Fitting a nanobody to a Streptomyces MmpS protein

The starting design was a 119-residue nanobody (VHH) set against the strands of an MmpS family membrane protein from Streptomyces. The effects described here were calculated at the interface of predicted structures, and neither structures nor outcomes were measured. Numbering runs sequentially along each chain, with no antibody scheme.

Target, possibly one domain of the full protein: MLDTGDDRADKESAVPTAAVTYEVLGEGTADITYRGDGDDDRADTVKNAELPWKKTVDVPLGTAPVISITLGEKGGEASCTLAVRGKHVQRSTASGAYGRSTCTTELSAPEPSAPTEETG

Starting nanobody: EVQLQESGGGLVQAGGSLRLSCAASGRTGGLALMGWFRQAPGKEREFVAEIMRSGGSTYYADSVKGRFTISRDNAKNTVYLQMNSLKPEDTAVYYCAAVAAGDPDFNYWGQGTQVTVSS

Folding the sequences together gives this model.
């Protein structure tokens, strides 16, 4: 492991992130678009994804993780879910031909970094 | 709240092009994605295209793929729909719509802009 520093003189902390798990539940396939961590090579769109489908990404605090699903002409039913740091926060269901569903939440930074508030 | 305002609609001959714009104002920092829908008279509103606010991922309805391109300018809180090779079937009121973080549906809608493609 080579530990080379950044090319900056002033070291800045990386933007804090939260682990976000996207799931799409159902049978068959759906088109899935989601917010990854900003890399286009991460396949932010998955056509004809085989269900069930799951992906965990680190999403910067202060942004909104989002997943969108679209069913094909034959329809069916599928649900998206979001979990932040393992805790489920939203679910939504798409049904019918070209049915669509979106799940998204807010990653505010109200600071649980304040575990220092419990000093005592 | 968020307000969405479309512009750029009009009358065009088949085979022609139009570019729609949708400017978002108000509390736009919470928007997760924006998109376009359209509704022809007497028909259900249908999805056209969407774009994520960050990352830039796009998705298109099959009926417009290859002819329409959605894009964005986040500094202006604006999305665009470039519509090429227009057909009379594309005649509709086009609506800009947005999804806010924490709300799972497109809950913000513009007033619509008419696109009419003459044969």
């Amino acid at each position: 492991m080579l530990d080379t520093g950044d090319d900056r003189a002033d070291k800045e902390s990386a933007v804090p992130t939260a682990a976000v798990t996207y799931e799409v539940l159902g049978e068959g396939t759906a088109d899935i678009t989601y917010r990854g961590d900003g890399d286009d090579d991460r396949a932010d769109t998955v056509k004809n994804a085989e269900l069930p489908w799951k992906k965990t990404v680190d999403v910067p605090l202060g942004t909104a993780p989002v997943i969108s699903i679209t069913l094909g002409e034959k329809g069916g039913e599928a649900s998206c879910t979001l979990a932040v740091r393992g805790k489920h926060v939203q679910r939504s269901t798409a049904s019918g031909a070209y049915g669509r569903s979106t799940c998204t939440t807010e990653l505010s930074a109200p600071e649980p970094s304040a575990p220092t508030e419990e000093t005592g | 709240e968020v307000q969405l305002q479309e512009s750029g609609g009009g009358l065009v001959q088949a085979g022609g092009s139009l570019r729609l714009s949708c400017a978002a104002s108000g509390r736009t920092g919470g928007l997760a994605l924006m998109g376009w829908f359209r509704q022809a008279p007497g028909k259900e509103r249908e999805f056209v295209a969407e774009i994520m606010r960050s990352g830039g991922s796009t998705y298109y309805a099959d009926s417009v793929k290859g002819r329409f391109t959605i894009s964005r300018d986040n500094a202006k809180n604006t999305v665009y729909l470039q519509m090429n090779s227009l057909k009379p079937e594309d005649t509709a009121v086009y609506y800009c719509a947005a999804v806010a973080a924490g709300d799972p549906d497109f809950n913000y809608w513009g007033q619509g802009t008419q696109v009419t493609v003459s044969s």

In the nanobody's CDR2, E50 formed a salt bridge with the target's R100 and a hydrogen bond with its S68, while M52, S54 and Y59 lay along the target strand from D31 to R35. From CDR3, V99, A101, G102 and P104 met a patch comprising the target's Q90, T102 and T104 to E106. CDR1's A32 also touched target T104. In the framework, F47 rested on target R100, and K65 sat near the like-charged target K47.

1. G55A added a methyl group to a CDR2 glycine that had no steady contact with the target. The replacement was predicted to boost binding and was kept. A55 packed against target A43 and made a backbone hydrogen bond with target R42. Elsewhere, the binder's L33 and D105 engaged target T102, and D105 also bonded to target S92. Alanine is less flexible than glycine, so it may have steadied this version of the loop.

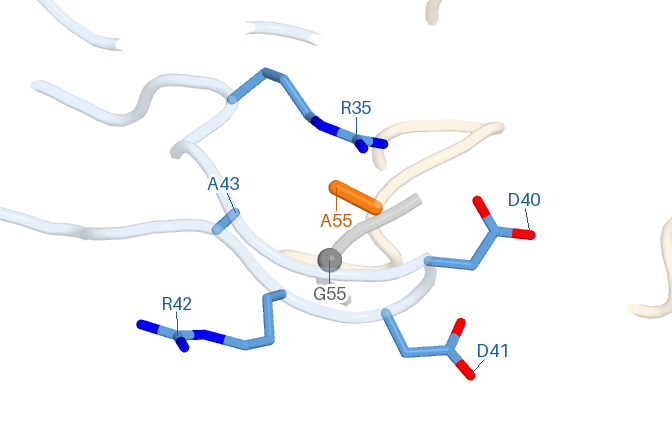
G55A near target R35 and D40 to A43, with the old side chain in gray, the new one in orange and target residues in blue. Throughout, dashed lines are the polar contacts of just the one model drawn; the text counts only contacts that most of the models share.

2. G56M, T58H and Y59R changed CDR2, and D103L changed CDR3. Y59 had hydrogen-bonded to target D31 and packed against D31 and T70. G56 had only grazed target D41, D103 had grazed target Q90 and T104, and T58 had no lasting partner. The variant was predicted to bind far worse, with no reliable placement on the target. Losing the tyrosine's flat ring and hydroxyl was a plausible cause, though any of the four could have contributed.

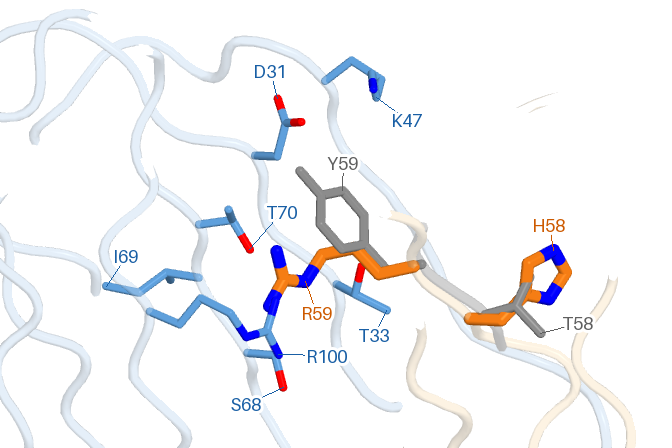
Y59R and T58H overlaid on the earlier pose, near target D31, T33 and T70.

3. L33M in CDR1 came with G102S, P104I and D105E in CDR3. L33 had rested on target T102 and P104 on target Q90. G102 had made backbone hydrogen bonds to target Q90 and T104, and D105 had bonded to target S92 and T102. The set was computed to be strongly unfavorable, and no dependable pose emerged. Pairing backbones takes precise geometry, which a side chain at 102 or changes to its neighbors might have upset.

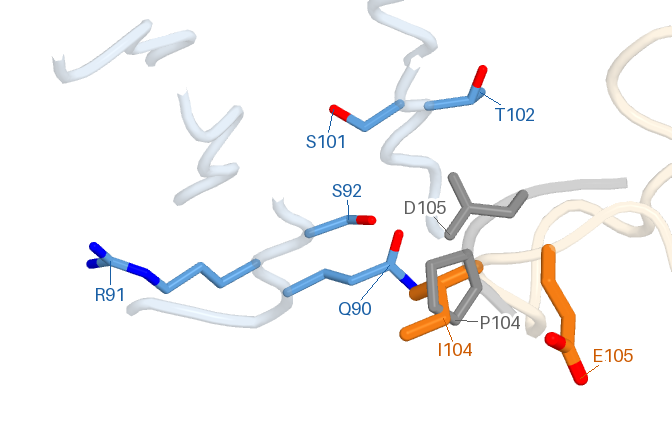
P104I and D105E superimposed on the earlier pose, beside target Q90, S92 and T102.

4. L33R, S54I, A55L and P104R put larger side chains in all three CDRs. S54 had hydrogen-bonded to target R35, A55 had met target R42 and A43, and L33 and P104 had leaned on target T102 and Q90. By the model, this variant was much less likely to bind, and its position was uncertain. Isoleucine could not reproduce serine's side-chain hydrogen bond, and the arginines may have fitted poorly at close packing sites.

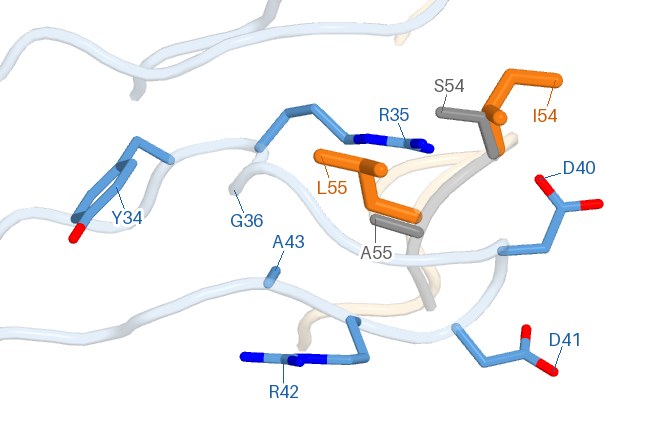
A55L and S54I laid onto the earlier pose, near target R35, R42 and A43.

5. S54Q, S57Q and Y59H in CDR2 were joined by V99N in CDR3. S54 had bonded to target R35, S57 had touched target A43, Y59 had covered target D31 and T70, and V99 had packed on target T102. Together they were predicted to be very harmful, leaving no trustworthy complex. The new side chains could all form hydrogen bonds, but perhaps lacked the shapes that had fitted here.

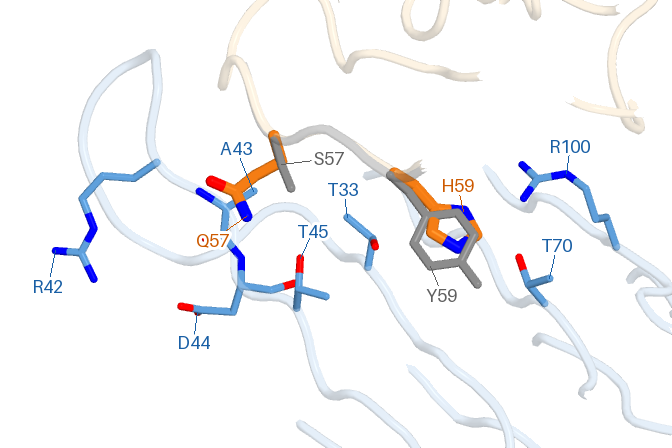
S57Q and Y59H overlaid on the earlier pose, near target T33, A43 and T70.

6. P104S replaced the CDR3 proline that lay against target Q90. It was predicted to diminish binding. Serine only brushed target Q90, S92, S101 and T102. The binder's D103 gained a backbone hydrogen bond to target Q90, but L33 lost its packing on target T102, and D105 lost its bond to target S92 and its backbone pairing with T102. A small polar side chain probably offered too little surface to seat the loop.

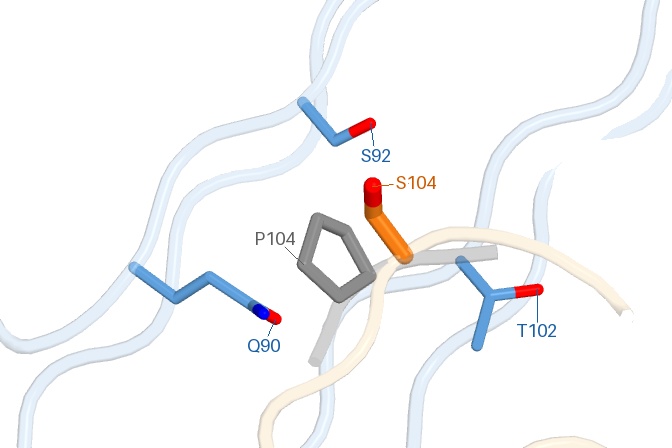
P104S beside target Q90, S92 and T102.

7. M52L, S54I and A55L all fell in CDR2. M52 had spread across target T33, Y34, A43 and V66, while S54 had bonded to target R35 and A55 had contacted target R42 and A43. The trio was computed to be highly unfavorable and gave no credible pose. Branched leucine may have been unable to follow the surface as flexible methionine did, though the other two replacements could equally have been responsible.

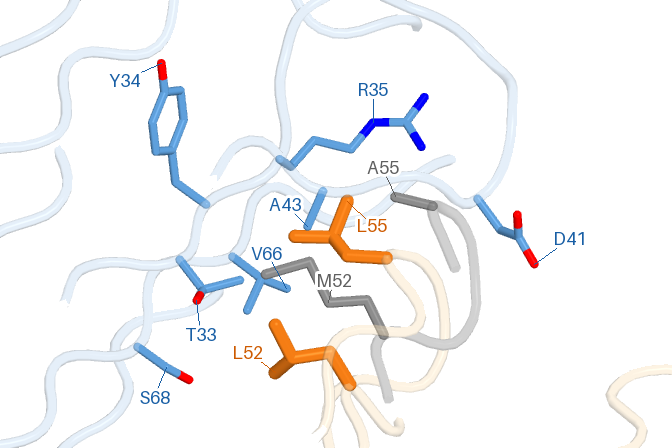
M52L and A55L near target T33, Y34, A43 and V66.

8. D103N swapped an acid for its neutral amide at a CDR3 position that only skimmed target Q90 and T104. This variant was predicted to bind much worse. N103 lightly touched target Q90 and T102, and the binder's D105 lost a hydrogen bond to the backbone of target T102. Such small contact changes did not explain so large a drop. The aspartate may have helped through its charge or by shaping the loop.

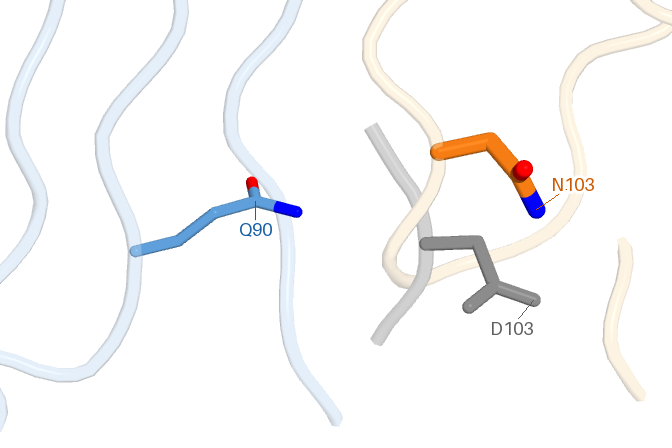
D103N next to target Q90.

9. G30T, S54D, S57R and P104V spanned the three CDRs. G30 had grazed target E106, S54 had bonded to target R35, and S57 and P104 had rested on target A43 and Q90. The combination was predicted to be helpful and became the best design so far. D54 formed a salt bridge with target R35, packed on target T63 and bonded to the backbone of target A64. R57 lay against target D44, V104 covered target Q90 and S92, and T30 remained peripheral. The binder's D103 also gained a backbone bond to target Q90. An acid beside an arginine and broader packing at 104 both made chemical sense, but their effects could not be separated.

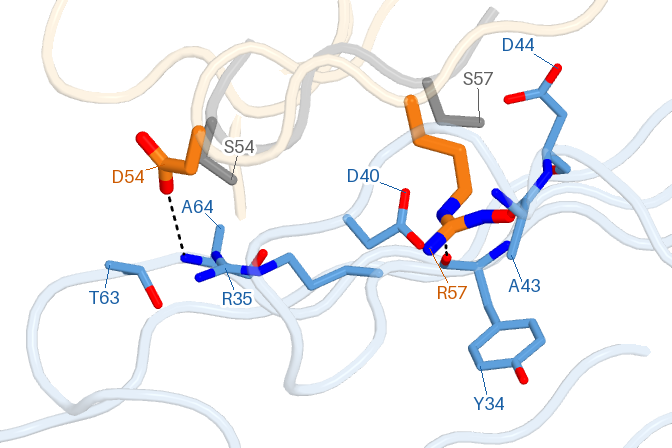
S57R and S54D among target R35, D44, T63 and A64.

10. D54G, T58S and V99I came next. D54 had engaged target R35, T63 and A64, T58 had brushed target T33 and T45, and V99 had packed on target T102. The variant was far less likely to bind, by the model. G54 kept only a faint contact with target R35, whereas S58 still grazed target T45 and I99 still met target T102. Removing the aspartate's interactions was the likeliest cause, although it was not tested alone.

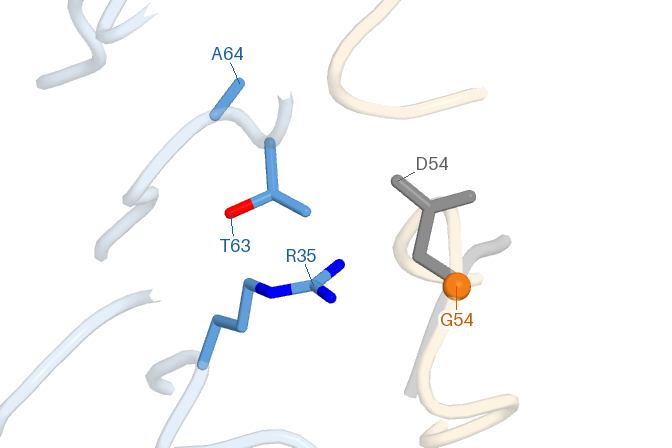
D54G near target R35, T63 and A64.

11. E50Y, A55N and T58R altered CDR2. E50 had paired with target R100 and bonded to target S68. A55 by now only skimmed target R35, as T58 did target T33 and T45. These replacements were predicted to diminish binding sharply, and no clear pose was found. Tyrosine could not supply the salt bridge, and its bulk may have been hard to accommodate.

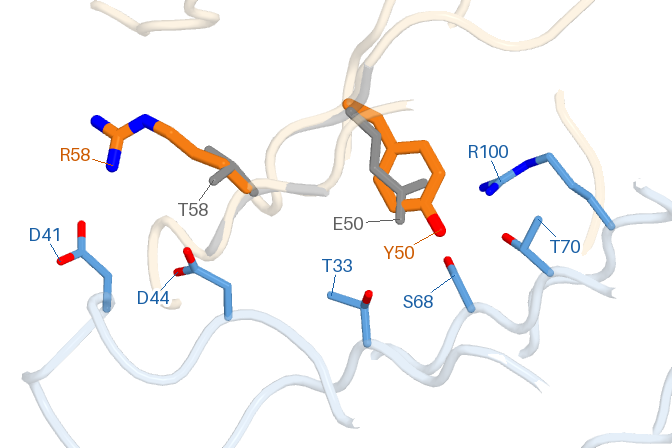
E50Y and T58R superimposed on the earlier pose, near target T33, S68 and R100.

12. L33I in CDR1 accompanied A101L and D105G in CDR3. A101 had packed against target T105 and E106. L33 had made glancing contact with target V66, S68 and T102, and D105 with target T102. The result was computed to be very unfavorable, without a dependable placement. Leucine may have crowded the space that alanine occupied, or glycine may have loosened CDR3.

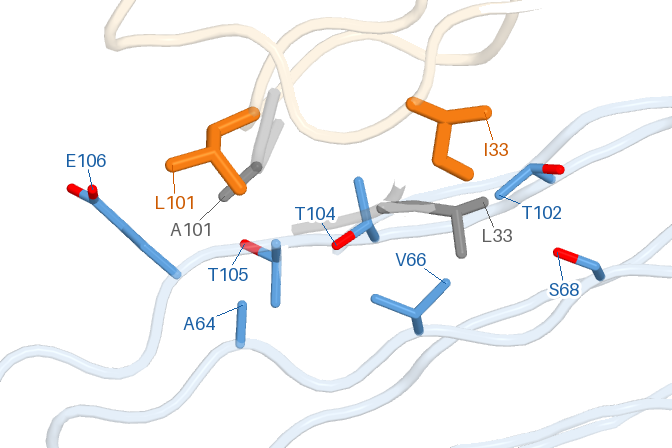
A101L and L33I near target V66, T102, T105 and E106.

13. E50G, A100G and D103G removed three side chains. E50 had held target R100 and S68, A100 had grazed target T104, and the backbone of D103 had bonded to target Q90. The variant was predicted to bind far worse and had no convincing pose. It lacked the salt bridge, but it also lacked the aspartate that had been sensitive in variant 8, so E50G could not be singled out.

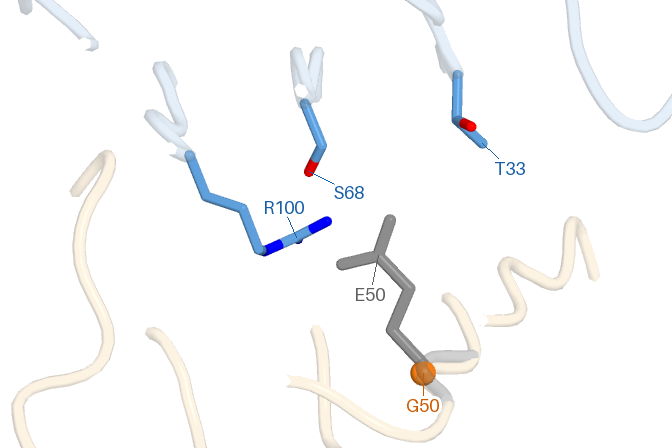
E50G laid onto the earlier pose, near target T33, S68 and R100.

14. T30G and A55G restored two starting glycines, alongside R57I in CDR2. T30 and A55 had only brushed target E106 and R35, while R57 had packed against target D44. The variant was more likely to bind, by the model, and was carried forward. I57 packed on target T33, G55 still grazed target R35, and G30 had no steady partner. The binder's D103 lost its backbone bond to target Q90. Isoleucine against threonine's methyl group may have supplied the gain, though it was not isolated. A55 had already lost its earlier contacts, which perhaps made it dispensable.

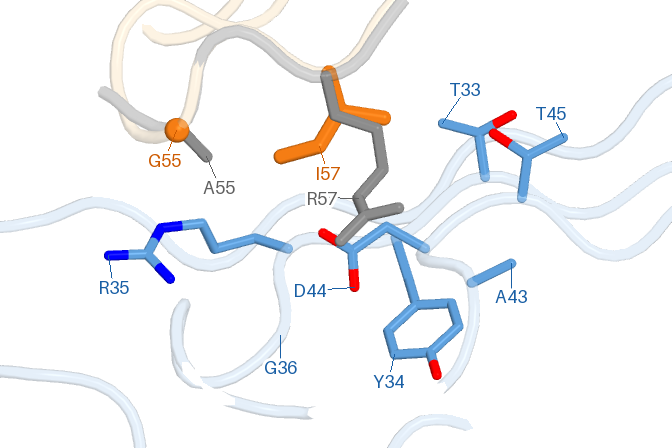
R57I and A55G near target T33, R35 and D44.

15. V104E put an acid in place of the CDR3 valine covering target Q90 and S92. It was predicted to be harmful. E104 still packed on target Q90 and made a backbone hydrogen bond to target S92, and the binder's D103 regained its bond to target Q90. As with serine earlier, the result suggested that compact nonpolar packing was worth more here than added polarity.

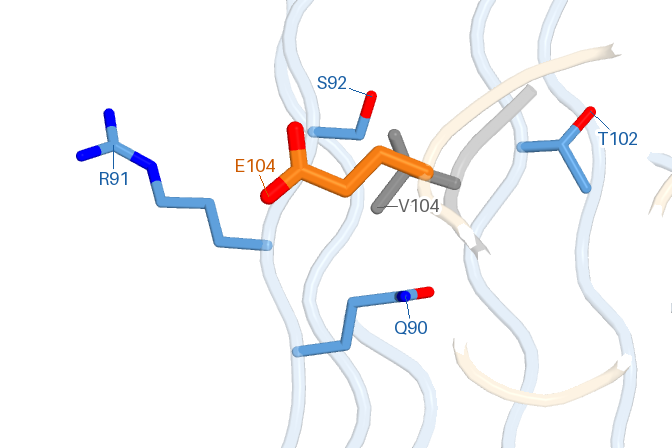
V104E beside target Q90, R91, S92 and T102.

16. D105L replaced a CDR3 aspartate that now only skimmed target S92 and R100 to T102. This single replacement was computed to be strongly unfavorable, and the nanobody had no reliable pose. The light contacts did not account for that. The aspartate might have supported the loop's shape or complemented the charge of nearby target R100.

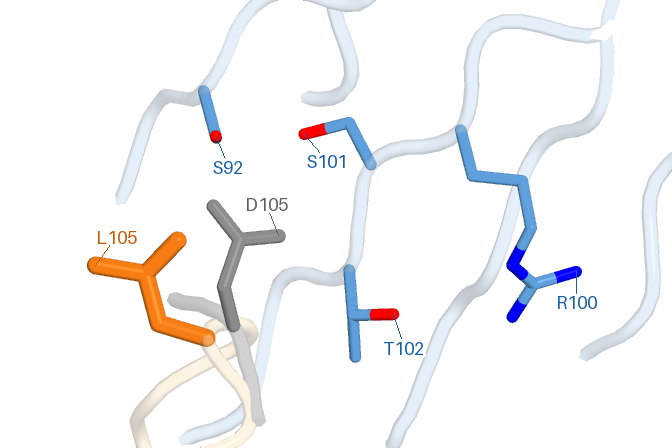
D105L overlaid on the earlier pose, near target S92 and R100 to T102.

17. M52L and D54S in CDR2 came with A101I in CDR3. M52 had lain across target T33, Y34, R35 and V66. D54 had packed on target T63 and bonded to the backbone of target A64, and A101 had touched target E106. The variant was predicted to bind much worse, with its placement unresolved. Serine had been tolerated at 54 in the starting design, which cast some suspicion on the branched side chains at 52 and 101.

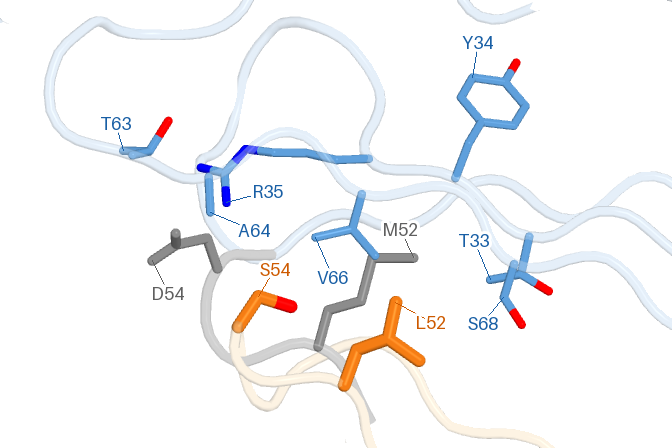
M52L and D54S near target T33 to R35, T63, A64 and V66.

The best design overall was variant 14, which was predicted to bind far better than the start and had a confidently modelled interface. It differed from the start only by S54D, S57I and P104V.

Final nanobody: EVQLQESGGGLVQAGGSLRLSCAASGRTGGLALMGWFRQAPGKEREFVAEIMRDGGITYYADSVKGRFTISRDNAKNTVYLQMNSLKPEDTAVYYCAAVAAGDVDFNYWGQGTQVTVSS

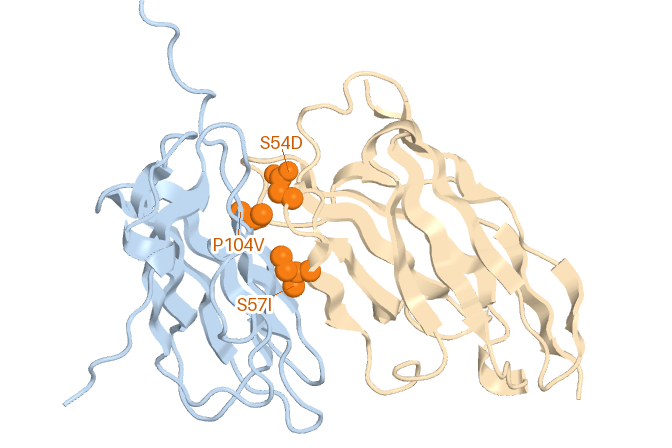
The whole final complex, with the target in pale blue, the binder in pale orange and side chains that differ from the start as orange spheres.

Against this target, the predictions favored a CDR2 that combined acids with nonpolar packing. The binder's E50 paired with target R100 and S68, while D54 met target T63 and the backbone of A64, its salt bridge to R35 being absent from the final model. Flexible M52 covered target T33 to R35 and V66, I57 packed on target T33, and aromatic Y59 lay over target D31 and T70. From the framework, F47 rested on target R100 and D62 formed a salt bridge with target K47.

In CDR3, the predictions favored small residues at 101 and 102, with A101 against target E106 and the G102 backbone bonded to target Q90 and T104. They also favored a compact nonpolar side chain at 104, over target Q90 and S92, and aspartates at 103 and 105 despite their sparse contacts. The clearest things to avoid, each tested alone, were serine or glutamate at 104, asparagine at 103 and leucine at 105. Replacing E50, M52 or Y59, or enlarging A101 or G102, also accompanied large predicted losses, but only in combination with other changes.